# Fitting a minibinder to the oxaloacetate decarboxylase alpha subunit

A leucine at the end of a target helix stands out in this site, with side chains from two binder helices gathered around it. The target is a segment of the oxaloacetate decarboxylase alpha subunit from Salmonella enterica I, and the binder is a helical protein of 93 residues.

Target: MLAEIPRVREDLGFIPLVTPTSQIVGTQAVLNVLTGERYKTIAKETAGILKGEYGHTPVPVNAALQAACWKGALR

Starting binder: SVREMIAAVLRVVDAMMRGDVDRVERNLLRVLRRHPGERTREARALLAYVAGDDILRRDRRRGIRFLRRLAREFPGDPDLRRVVRALLHEAEN

This is the structural model for those sequences.
């Protein structure tokens, strides 16, 4: 279960684990574990990171995840 | 249900994002007192890790007291015990 946090951080571009991004990473990890499927439920704040609303990440966010989030936003 | 658990998780998250430590503590305890399925047990323990870390960052001594309370109130939960041990180790080093 704790391993999901670093996996989410990687997908979100290795964002610094400081307020509020640490809470965002942790929240998404909880949702992934709870639902049993990674990113089945995407928190609003996670989507914000994927859209670039929190600025540039040290590493690009997961491209497939970003694309999935973008398609959902257009609907 | 899973939907009800998601809503309960998001109430803890909302409290964290607002900086309302009292509500973080109360809402987390409500989640931890529900009857767990195996996946829910793991998710609740992970939520406790996230919420406990948030409290520690805001008020270290309060966070330590709250973590010790969790260990006392939920002695039969091995996932929660692991989380509490990890956070207390981080807080003391």
């Amino acid at each position: 279960m704790l391993a999901e946090i670093p996996r989410v951080r990687e997908d979100l571009g290795f964002i610094p684990l400081v307020t509020p991004t640490s809470q965002i990473v942790g929240t998404q990890a909880v949702l992934n574990v709870l639902t049993g499927e990674r990113y089945k439920t995407i928190a609003k704040e996670t989507a914000g990171i994927l859209k670039g609303e929190y600025g540039h990440t040290p590493v690009p966010v997961n491209a497939a995840l970003q694309a999935a989030c973008w398609k959902g936003a257009l609907r | 249900s899973v939907r009800e658990m998601i809503a309960a998780v998001l109430r803890v998250v909302d409290a964290m994002m607002r900086g309302d430590v009292d509500r973080v503590e109360r809402n987390l305890l409500r989640v931890l007192r529900r009857h767990p399925g195996e996946r829910t047990r793991e998710a609740r323990a992970l939520l406790a890790y996230v919420a406990g870390d948030d409290i520690l960052r805001r008020d270290r001594r309060r966070g330590i007291r709250f973590l010790r309370r969790l260990a006392r109130e939920f002695p039969g939960d091995p996932d929660l015990r692991r989380v509490v041990r990890a956070l207390l180790h981080e807080a003391e080093n």

All structures and changes in binding described here are computed, not measured. Each mutant carries one or two replacements in the binder and is compared with the reference, the best design so far.

## Met5 to Leu

Can I order Met5 to Leu without worrying about losing binding?

Result: Yes, predicted binding holds steady. In the binder's first helix, either side chain rests against target Leu34, so one greasy contact stands in for another.

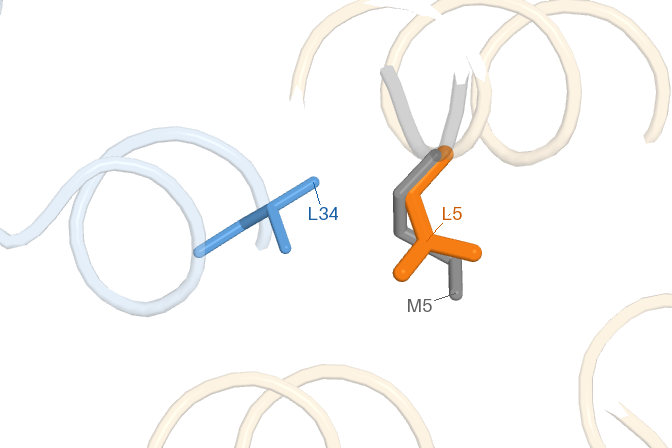
Met5 to Leu beside target Leu34, with the old side chain gray, the new one orange and target residues blue. In every panel, a dashed line is a polar contact in that particular model; the text goes by what most predictions agree on, which may be fewer bonds.

## Glu42 to Arg

Is Glu42 to Arg expected to enhance or reduce affinity?

Result: Neither. This third-helix position lies against target Met1 with either charge, suggesting that the contact uses the side chain's carbon stem. Binder Met17 also picks up target Gln23, without evident benefit.

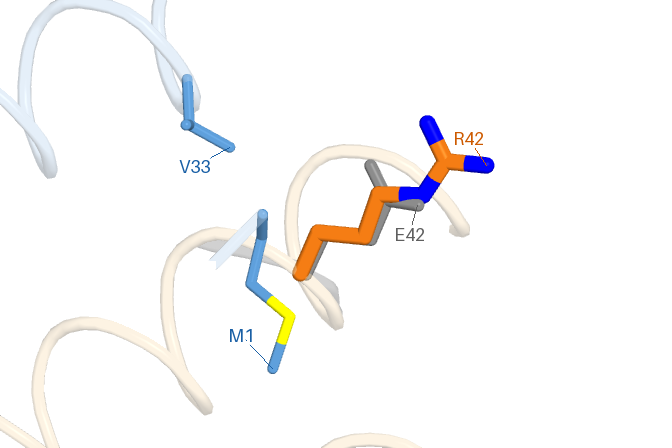
Glu42 to Arg, with target Met1 and Val33.

## Arg58 to Ser

Can Arg58 to Ser be regarded as beneficial for engaging the target?

Result: No, it is predicted to be inconsequential. The third-helix arginine only grazes target Gln23, and serine makes no lasting contact. Binder Arg39 loses its hydrogen bond to the target backbone and Glu42 leaves target Met1, apparently at little cost.

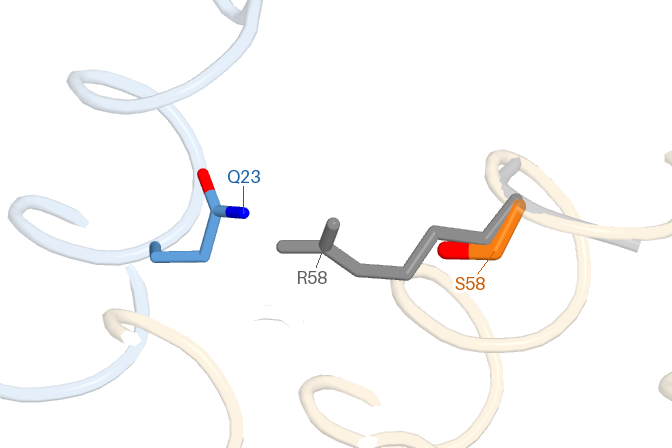
Arg58 to Ser, with target Gln23.

## Ala43 to Arg and Asp79 to Ile

True or false: combining Ala43 to Arg with Asp79 to Ile would outperform the reference.

Result: False, it is predicted to bind far worse, and no reliable bound arrangement emerges. In the reference, Ala43 sits against target Val33 and Leu34, while fifth-helix Asp79 touches target Met1. A long, charged arginine plausibly cannot fit the alanine's hydrophobic niche, though either replacement could be responsible.

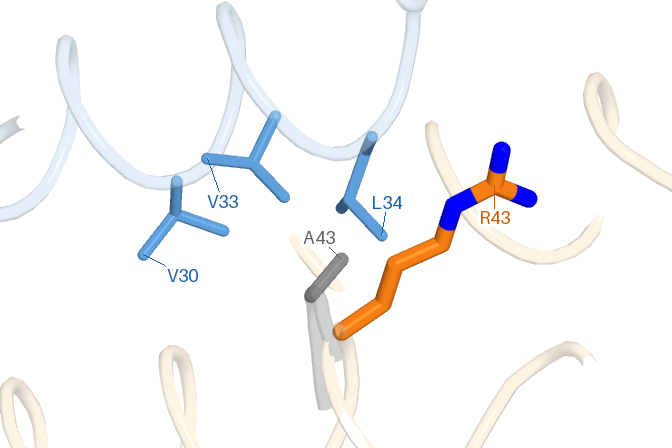
Ala43 to Arg, with target Val30, Val33 and Leu34.

## Arg39 to Lys and Leu46 to Ala

Should I expect Arg39 to Lys with Leu46 to Ala to leave binding intact, or change it?

Result: Expect a large change for the worse. From the third helix, Leu46 reaches target Met1, Leu2, Ile5, Ala29, Val30 and Val33, whereas alanine keeps only Met1. Lysine also gives up Arg39's contacts with target Val33, Leu34 and Gly36, including the backbone hydrogen bond. Hollowing out the hydrophobic center seems the likelier cause, but the pair does not isolate it.

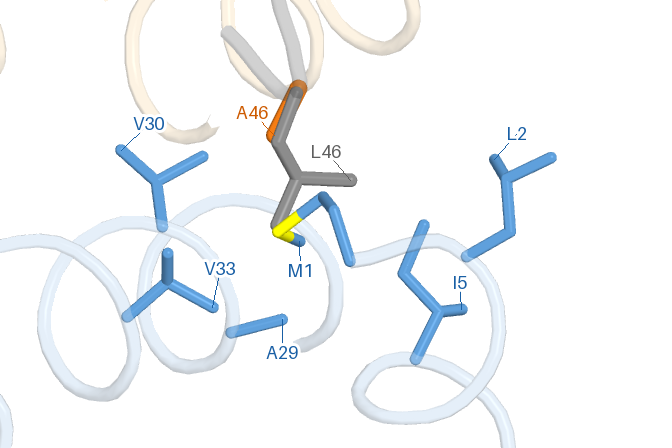
Leu46 to Ala, with target Met1, Leu2, Ile5, Ala29, Val30 and Val33.

## Leu47 to Lys and Tyr49 to Phe

Can I order Leu47 to Lys with Tyr49 to Phe without risking binding?

Result: No, predicted binding drops sharply, and the binder's placement becomes uncertain. In the reference's third helix, Leu47 covers target Val30, and Tyr49 covers target Leu2 and Ile5. Phenylalanine keeps the ring, so a charge beside Val30 is the stronger suspect, although the lost hydroxyl could matter.

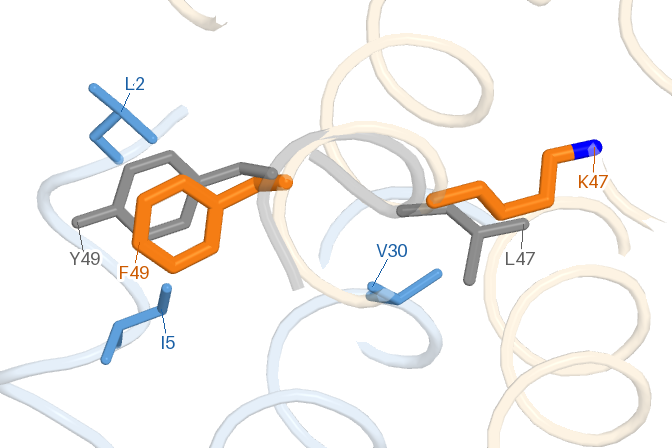
Leu47 to Lys and Tyr49 to Phe, laid onto the reference's pose, with target Leu2, Ile5 and Val30.

## Val9 to Ile

Is Val9 to Ile expected to be affinity-enhancing or affinity-reducing?

Result: It is expected to be neither. The larger first-helix side chain keeps target Val30 and adds Leu34, while binder Arg39 loses its backbone hydrogen bond. There appears to be room for another methyl group, but no reward.

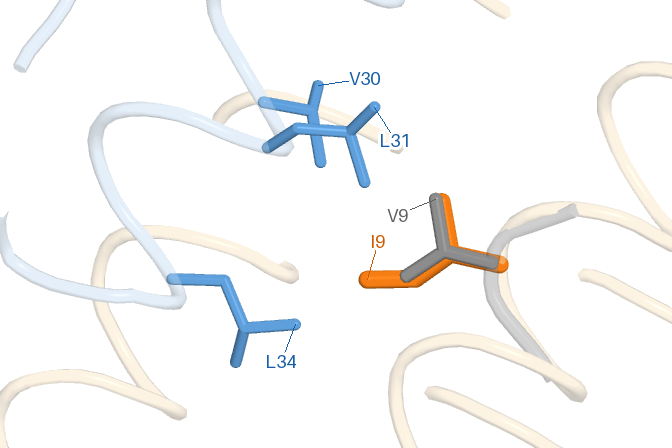
Val9 to Ile, with target Val30, Leu31 and Leu34.

## Asp54 to Ser

Can Asp54 to Ser be regarded as beneficial?

Result: No, predicted binding is about the same. Both residues hydrogen-bond from the third helix to target Gln23, whose neutral amide needs no charged partner. Elsewhere, binder Met17 gains target Gln23 and Arg39 slips off target Val33.

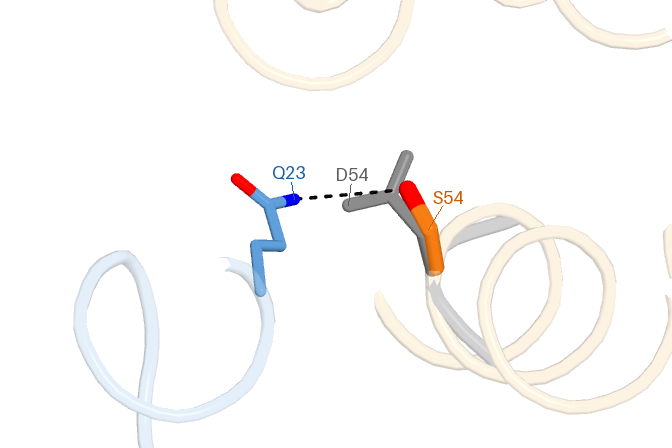
Asp54 to Ser, with target Gln23.

## Glu42 to Lys

True or false: the Glu42 to Lys mutant would bind better than the reference.

Result: False, the two are predicted to tie. Like glutamate and arginine, lysine offers target Met1 a long carbon stem, and the charge at its tip seems unimportant.

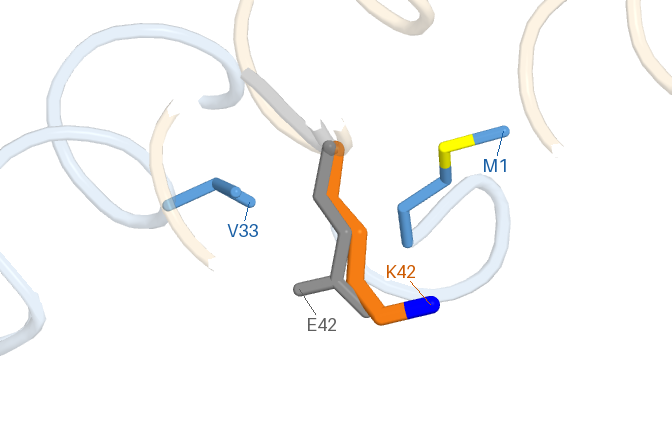
Glu42 to Lys, with target Met1 and Val33.

## Ala43 to Gly and Leu47 to Ala

Should I expect Ala43 to Gly with Leu47 to Ala to preserve binding, or change it?

Result: Expect it to stay intact. Gly43 only brushes the target's hydrophobic surface, but Ala47 still meets target Val30. Binder Arg39 lets go of target Val33 and Leu34, while Val9 and Thr40 gain Leu34 and Met17 gains Gln23, perhaps compensating. Shrinking these two positions is tolerated, unlike the earlier pairs that put long, charged residues there.

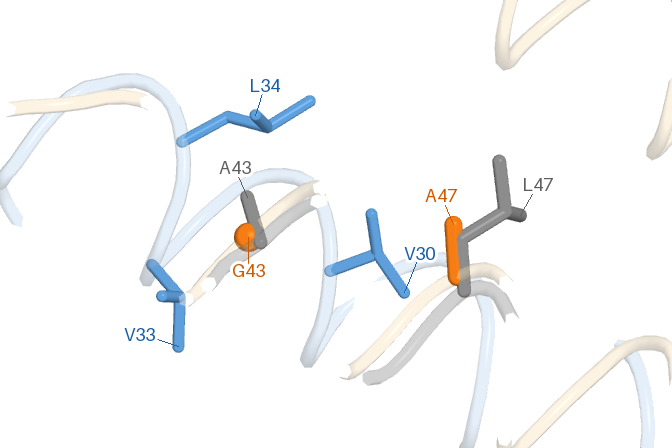
Ala43 to Gly and Leu47 to Ala, with target Val30, Val33 and Leu34.

## Val13 to Lys

Can I order Val13 to Lys without worrying about losing binding?

Result: Yes, binding is predicted to improve, and this mutant becomes the reference. The first-helix valine touches only target Thr27. Lysine keeps that contact and reaches on to form a salt bridge with target Glu45. This charge pairing probably explains the gain, which comes despite the loss of binder Arg39's backbone hydrogen bond.

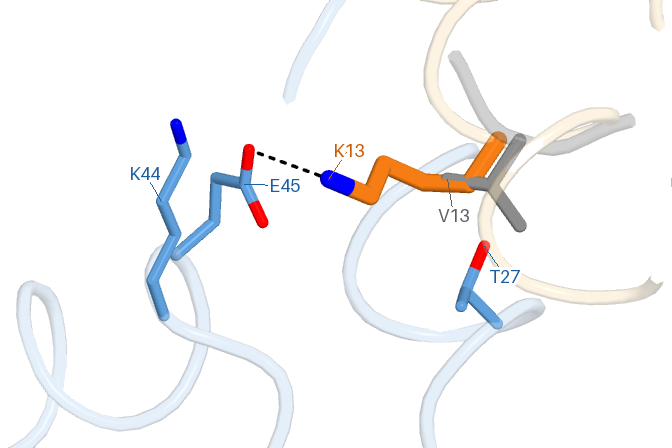
Val13 to Lys, with target Thr27, Lys44 and Glu45.

## Val2 to Ile and Val31 to Thr

Is Val2 to Ile with Val31 to Thr expected to raise or lower affinity?

Result: Neither. At the start of the first helix, isoleucine turns a glancing touch on target Leu34 into a fuller contact, perhaps too peripheral to matter. Binder position 31, in the second helix, has no consistent target contact with either residue.

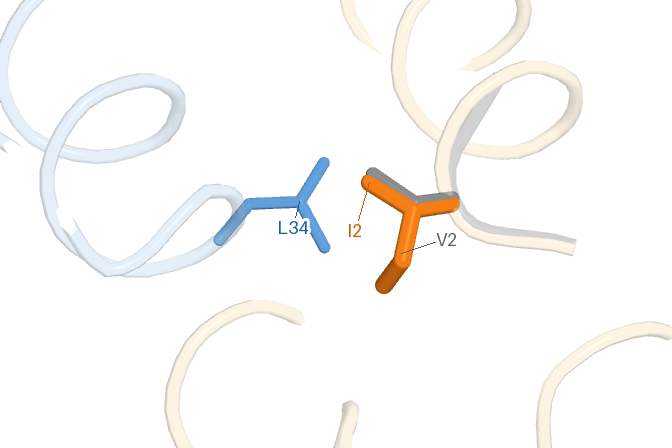
Val2 to Ile, with target Leu34.

## Met17 to Ser and Ala43 to Lys

Can Met17 to Ser with Ala43 to Lys be regarded as beneficial?

Result: No, it is predicted to be severely detrimental, leaving no trustworthy model of the complex. In the reference, first-helix Met17 touches target Pro20, and Ala43 nestles against target Val33 and Leu34. A second poor outcome with a long cation at position 43 suggests crowding or buried charge, though shortening Met17 may contribute.

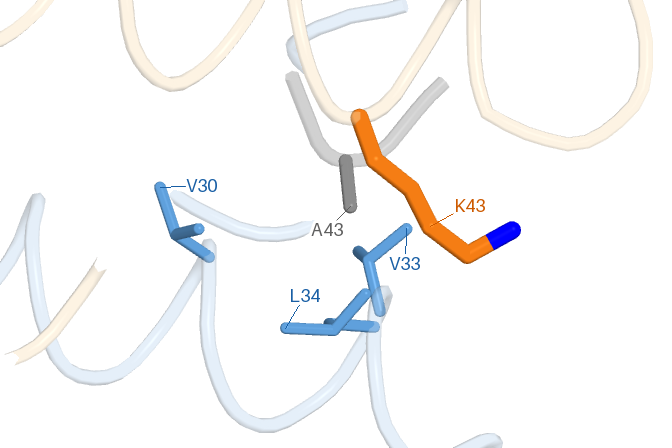
Ala43 to Lys, with target Val30, Val33 and Leu34.

## Glu42 to Lys and Arg62 to Lys

True or false: Glu42 to Lys with Arg62 to Lys would outperform the reference.

Result: False, the prediction is a tie. Lys42 maintains the contact with target Met1, and fourth-helix position 62 keeps its charge without engaging the target.

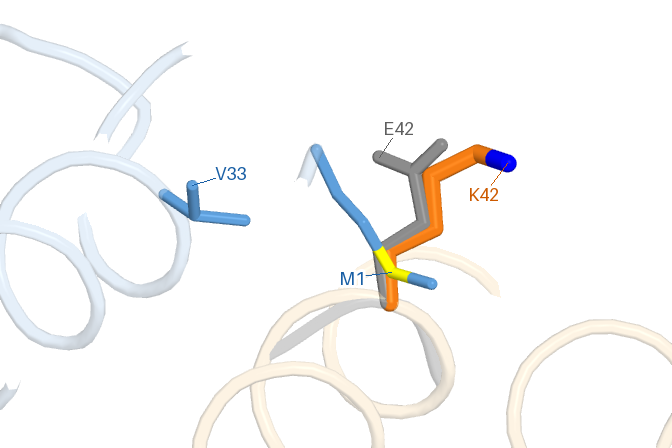
Glu42 to Lys, with target Met1 and Val33.

## Ala86 to Arg

Should I expect Ala86 to Arg to leave binding intact, or change it?

Result: Expect it to remain intact. Alanine in the fifth helix makes no stable target contact, whereas arginine extends to target Leu2. That added touch is not enough to shift the prediction.

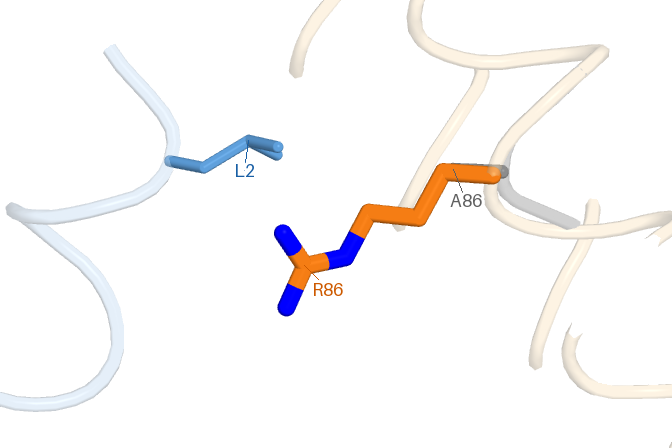
Ala86 to Arg, with target Leu2.

## Met17 to Leu and Ala86 to Arg

Can I order Met17 to Leu with Ala86 to Arg without sacrificing binding?

Result: Yes, predicted binding improves, and the reference now takes on both replacements. Arg86 again reaches target Leu2, while binder position 17 trades target Pro20 for Glu45. Since Arg86 alone makes no clear difference, the leucine appears decisive, either itself or in concert with it. It may shelter the neighboring salt bridge by lying along the glutamate's stem.

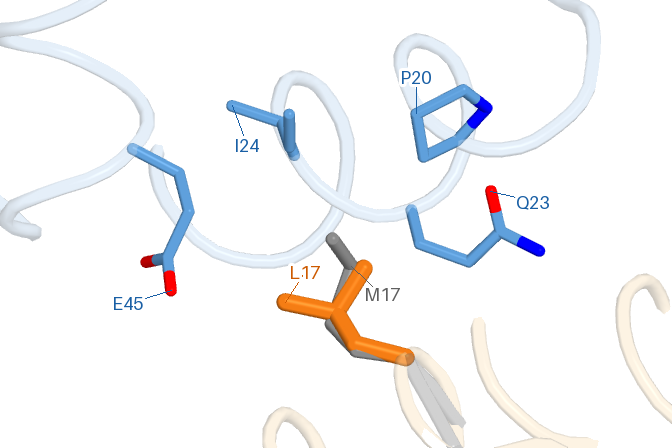
Met17 to Leu, with target Pro20, Gln23, Ile24 and Glu45.

## Arg39 to Ser

Is Arg39 to Ser expected to enhance or reduce affinity?

Result: Neither is expected. The arginine now lies along target Leu34, Thr35 and Gly36, and serine abandons them all. These edge contacts seem dispensable, which points further toward Leu46 to Ala as the cause of the earlier pair's decline.

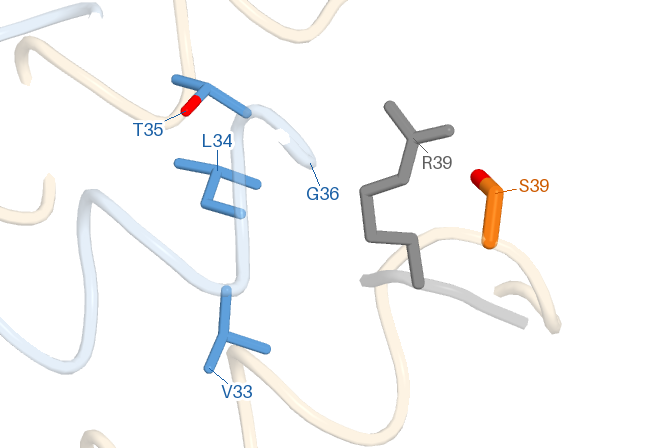
Arg39 to Ser, with target Val33, Leu34, Thr35 and Gly36.

## Ala7 to Gly and Glu42 to Lys

Can Ala7 to Gly with Glu42 to Lys be regarded as beneficial?

Result: No, the modelled effect is negligible. Glycine can loosen a helix, but this first-helix position makes no regular target contact, and Lys42 still meets target Met1.

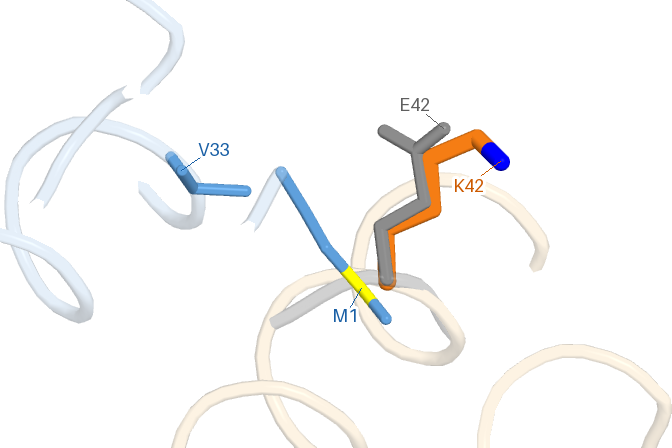
Glu42 to Lys, with target Met1 and Val33.

## Val2 to Ile and Glu42 to Lys

True or false: Val2 to Ile with Glu42 to Lys would outperform the reference.

Result: False, they are predicted to bind about equally. Ile2 again firms up the touch on target Leu34 and Lys42 keeps target Met1, so the reference stands.

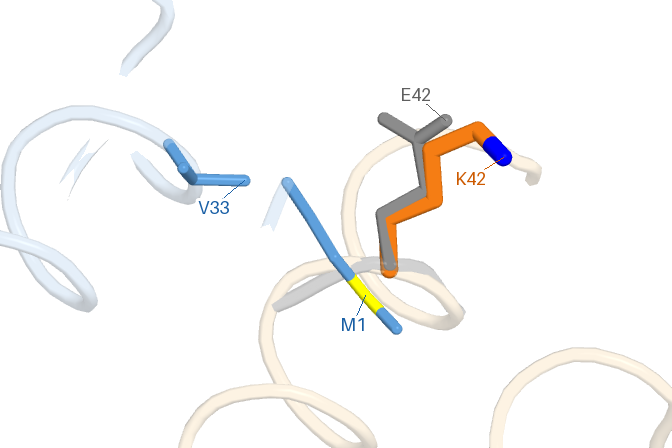
Glu42 to Lys, with target Met1 and Val33.

## What this target wants from a binder

The best design carries Val13 to Lys, Met17 to Leu and Ala86 to Arg. Its interface is modelled with confidence, and it is predicted to bind far better than the starting design.

Final binder: SVREMIAAVLRVKDAMLRGDVDRVERNLLRVLRRHPGERTREARALLAYVAGDDILRRDRRRGIRFLRRLAREFPGDPDLRRVVRRLLHEAEN

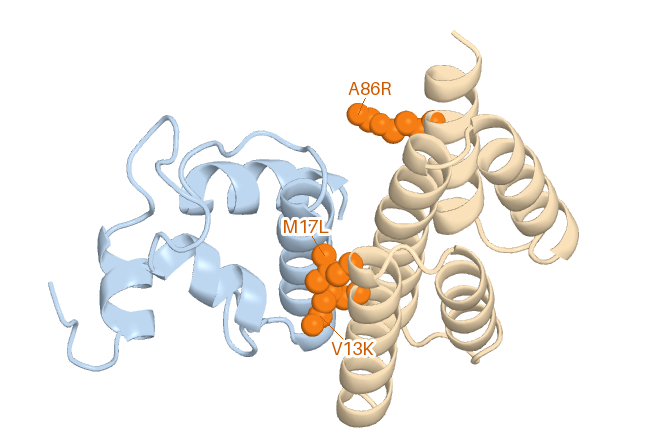
The whole final complex, with the target pale blue, the binder pale orange and side chains that differ from the start as orange spheres.

The predictions favor a hydrophobic center built on binder Leu46, which spans target Met1, Leu2, Ile5, Ala29, Val30 and Val33. Around it, binder Tyr49 covers target Leu2 and Ile5, and nonpolar residues at binder positions 5, 6 and 9 cover target Val30, Leu31 and Leu34. Position 43 appears to need a small residue, and position 47 a nonpolar one, with alanine sufficing.

Beyond that patch, the predictions favor engaging target Glu45 with lysine at binder position 13 and leucine at 17, the latter tried only alongside Arg86. Binder Asp14 sits near that glutamate with the same charge, an untested possible liability. Binder position 54 can hydrogen-bond to target Gln23 as aspartate or serine, and Arg57 bonds to target Ser22 and the backbone of target Leu17.

Binder positions 2, 39, 42 and 58 appear forgiving. The changes to avoid are long, charged residues at 43 or 47 and truncation of Leu46, although each of those warnings rests on paired replacements.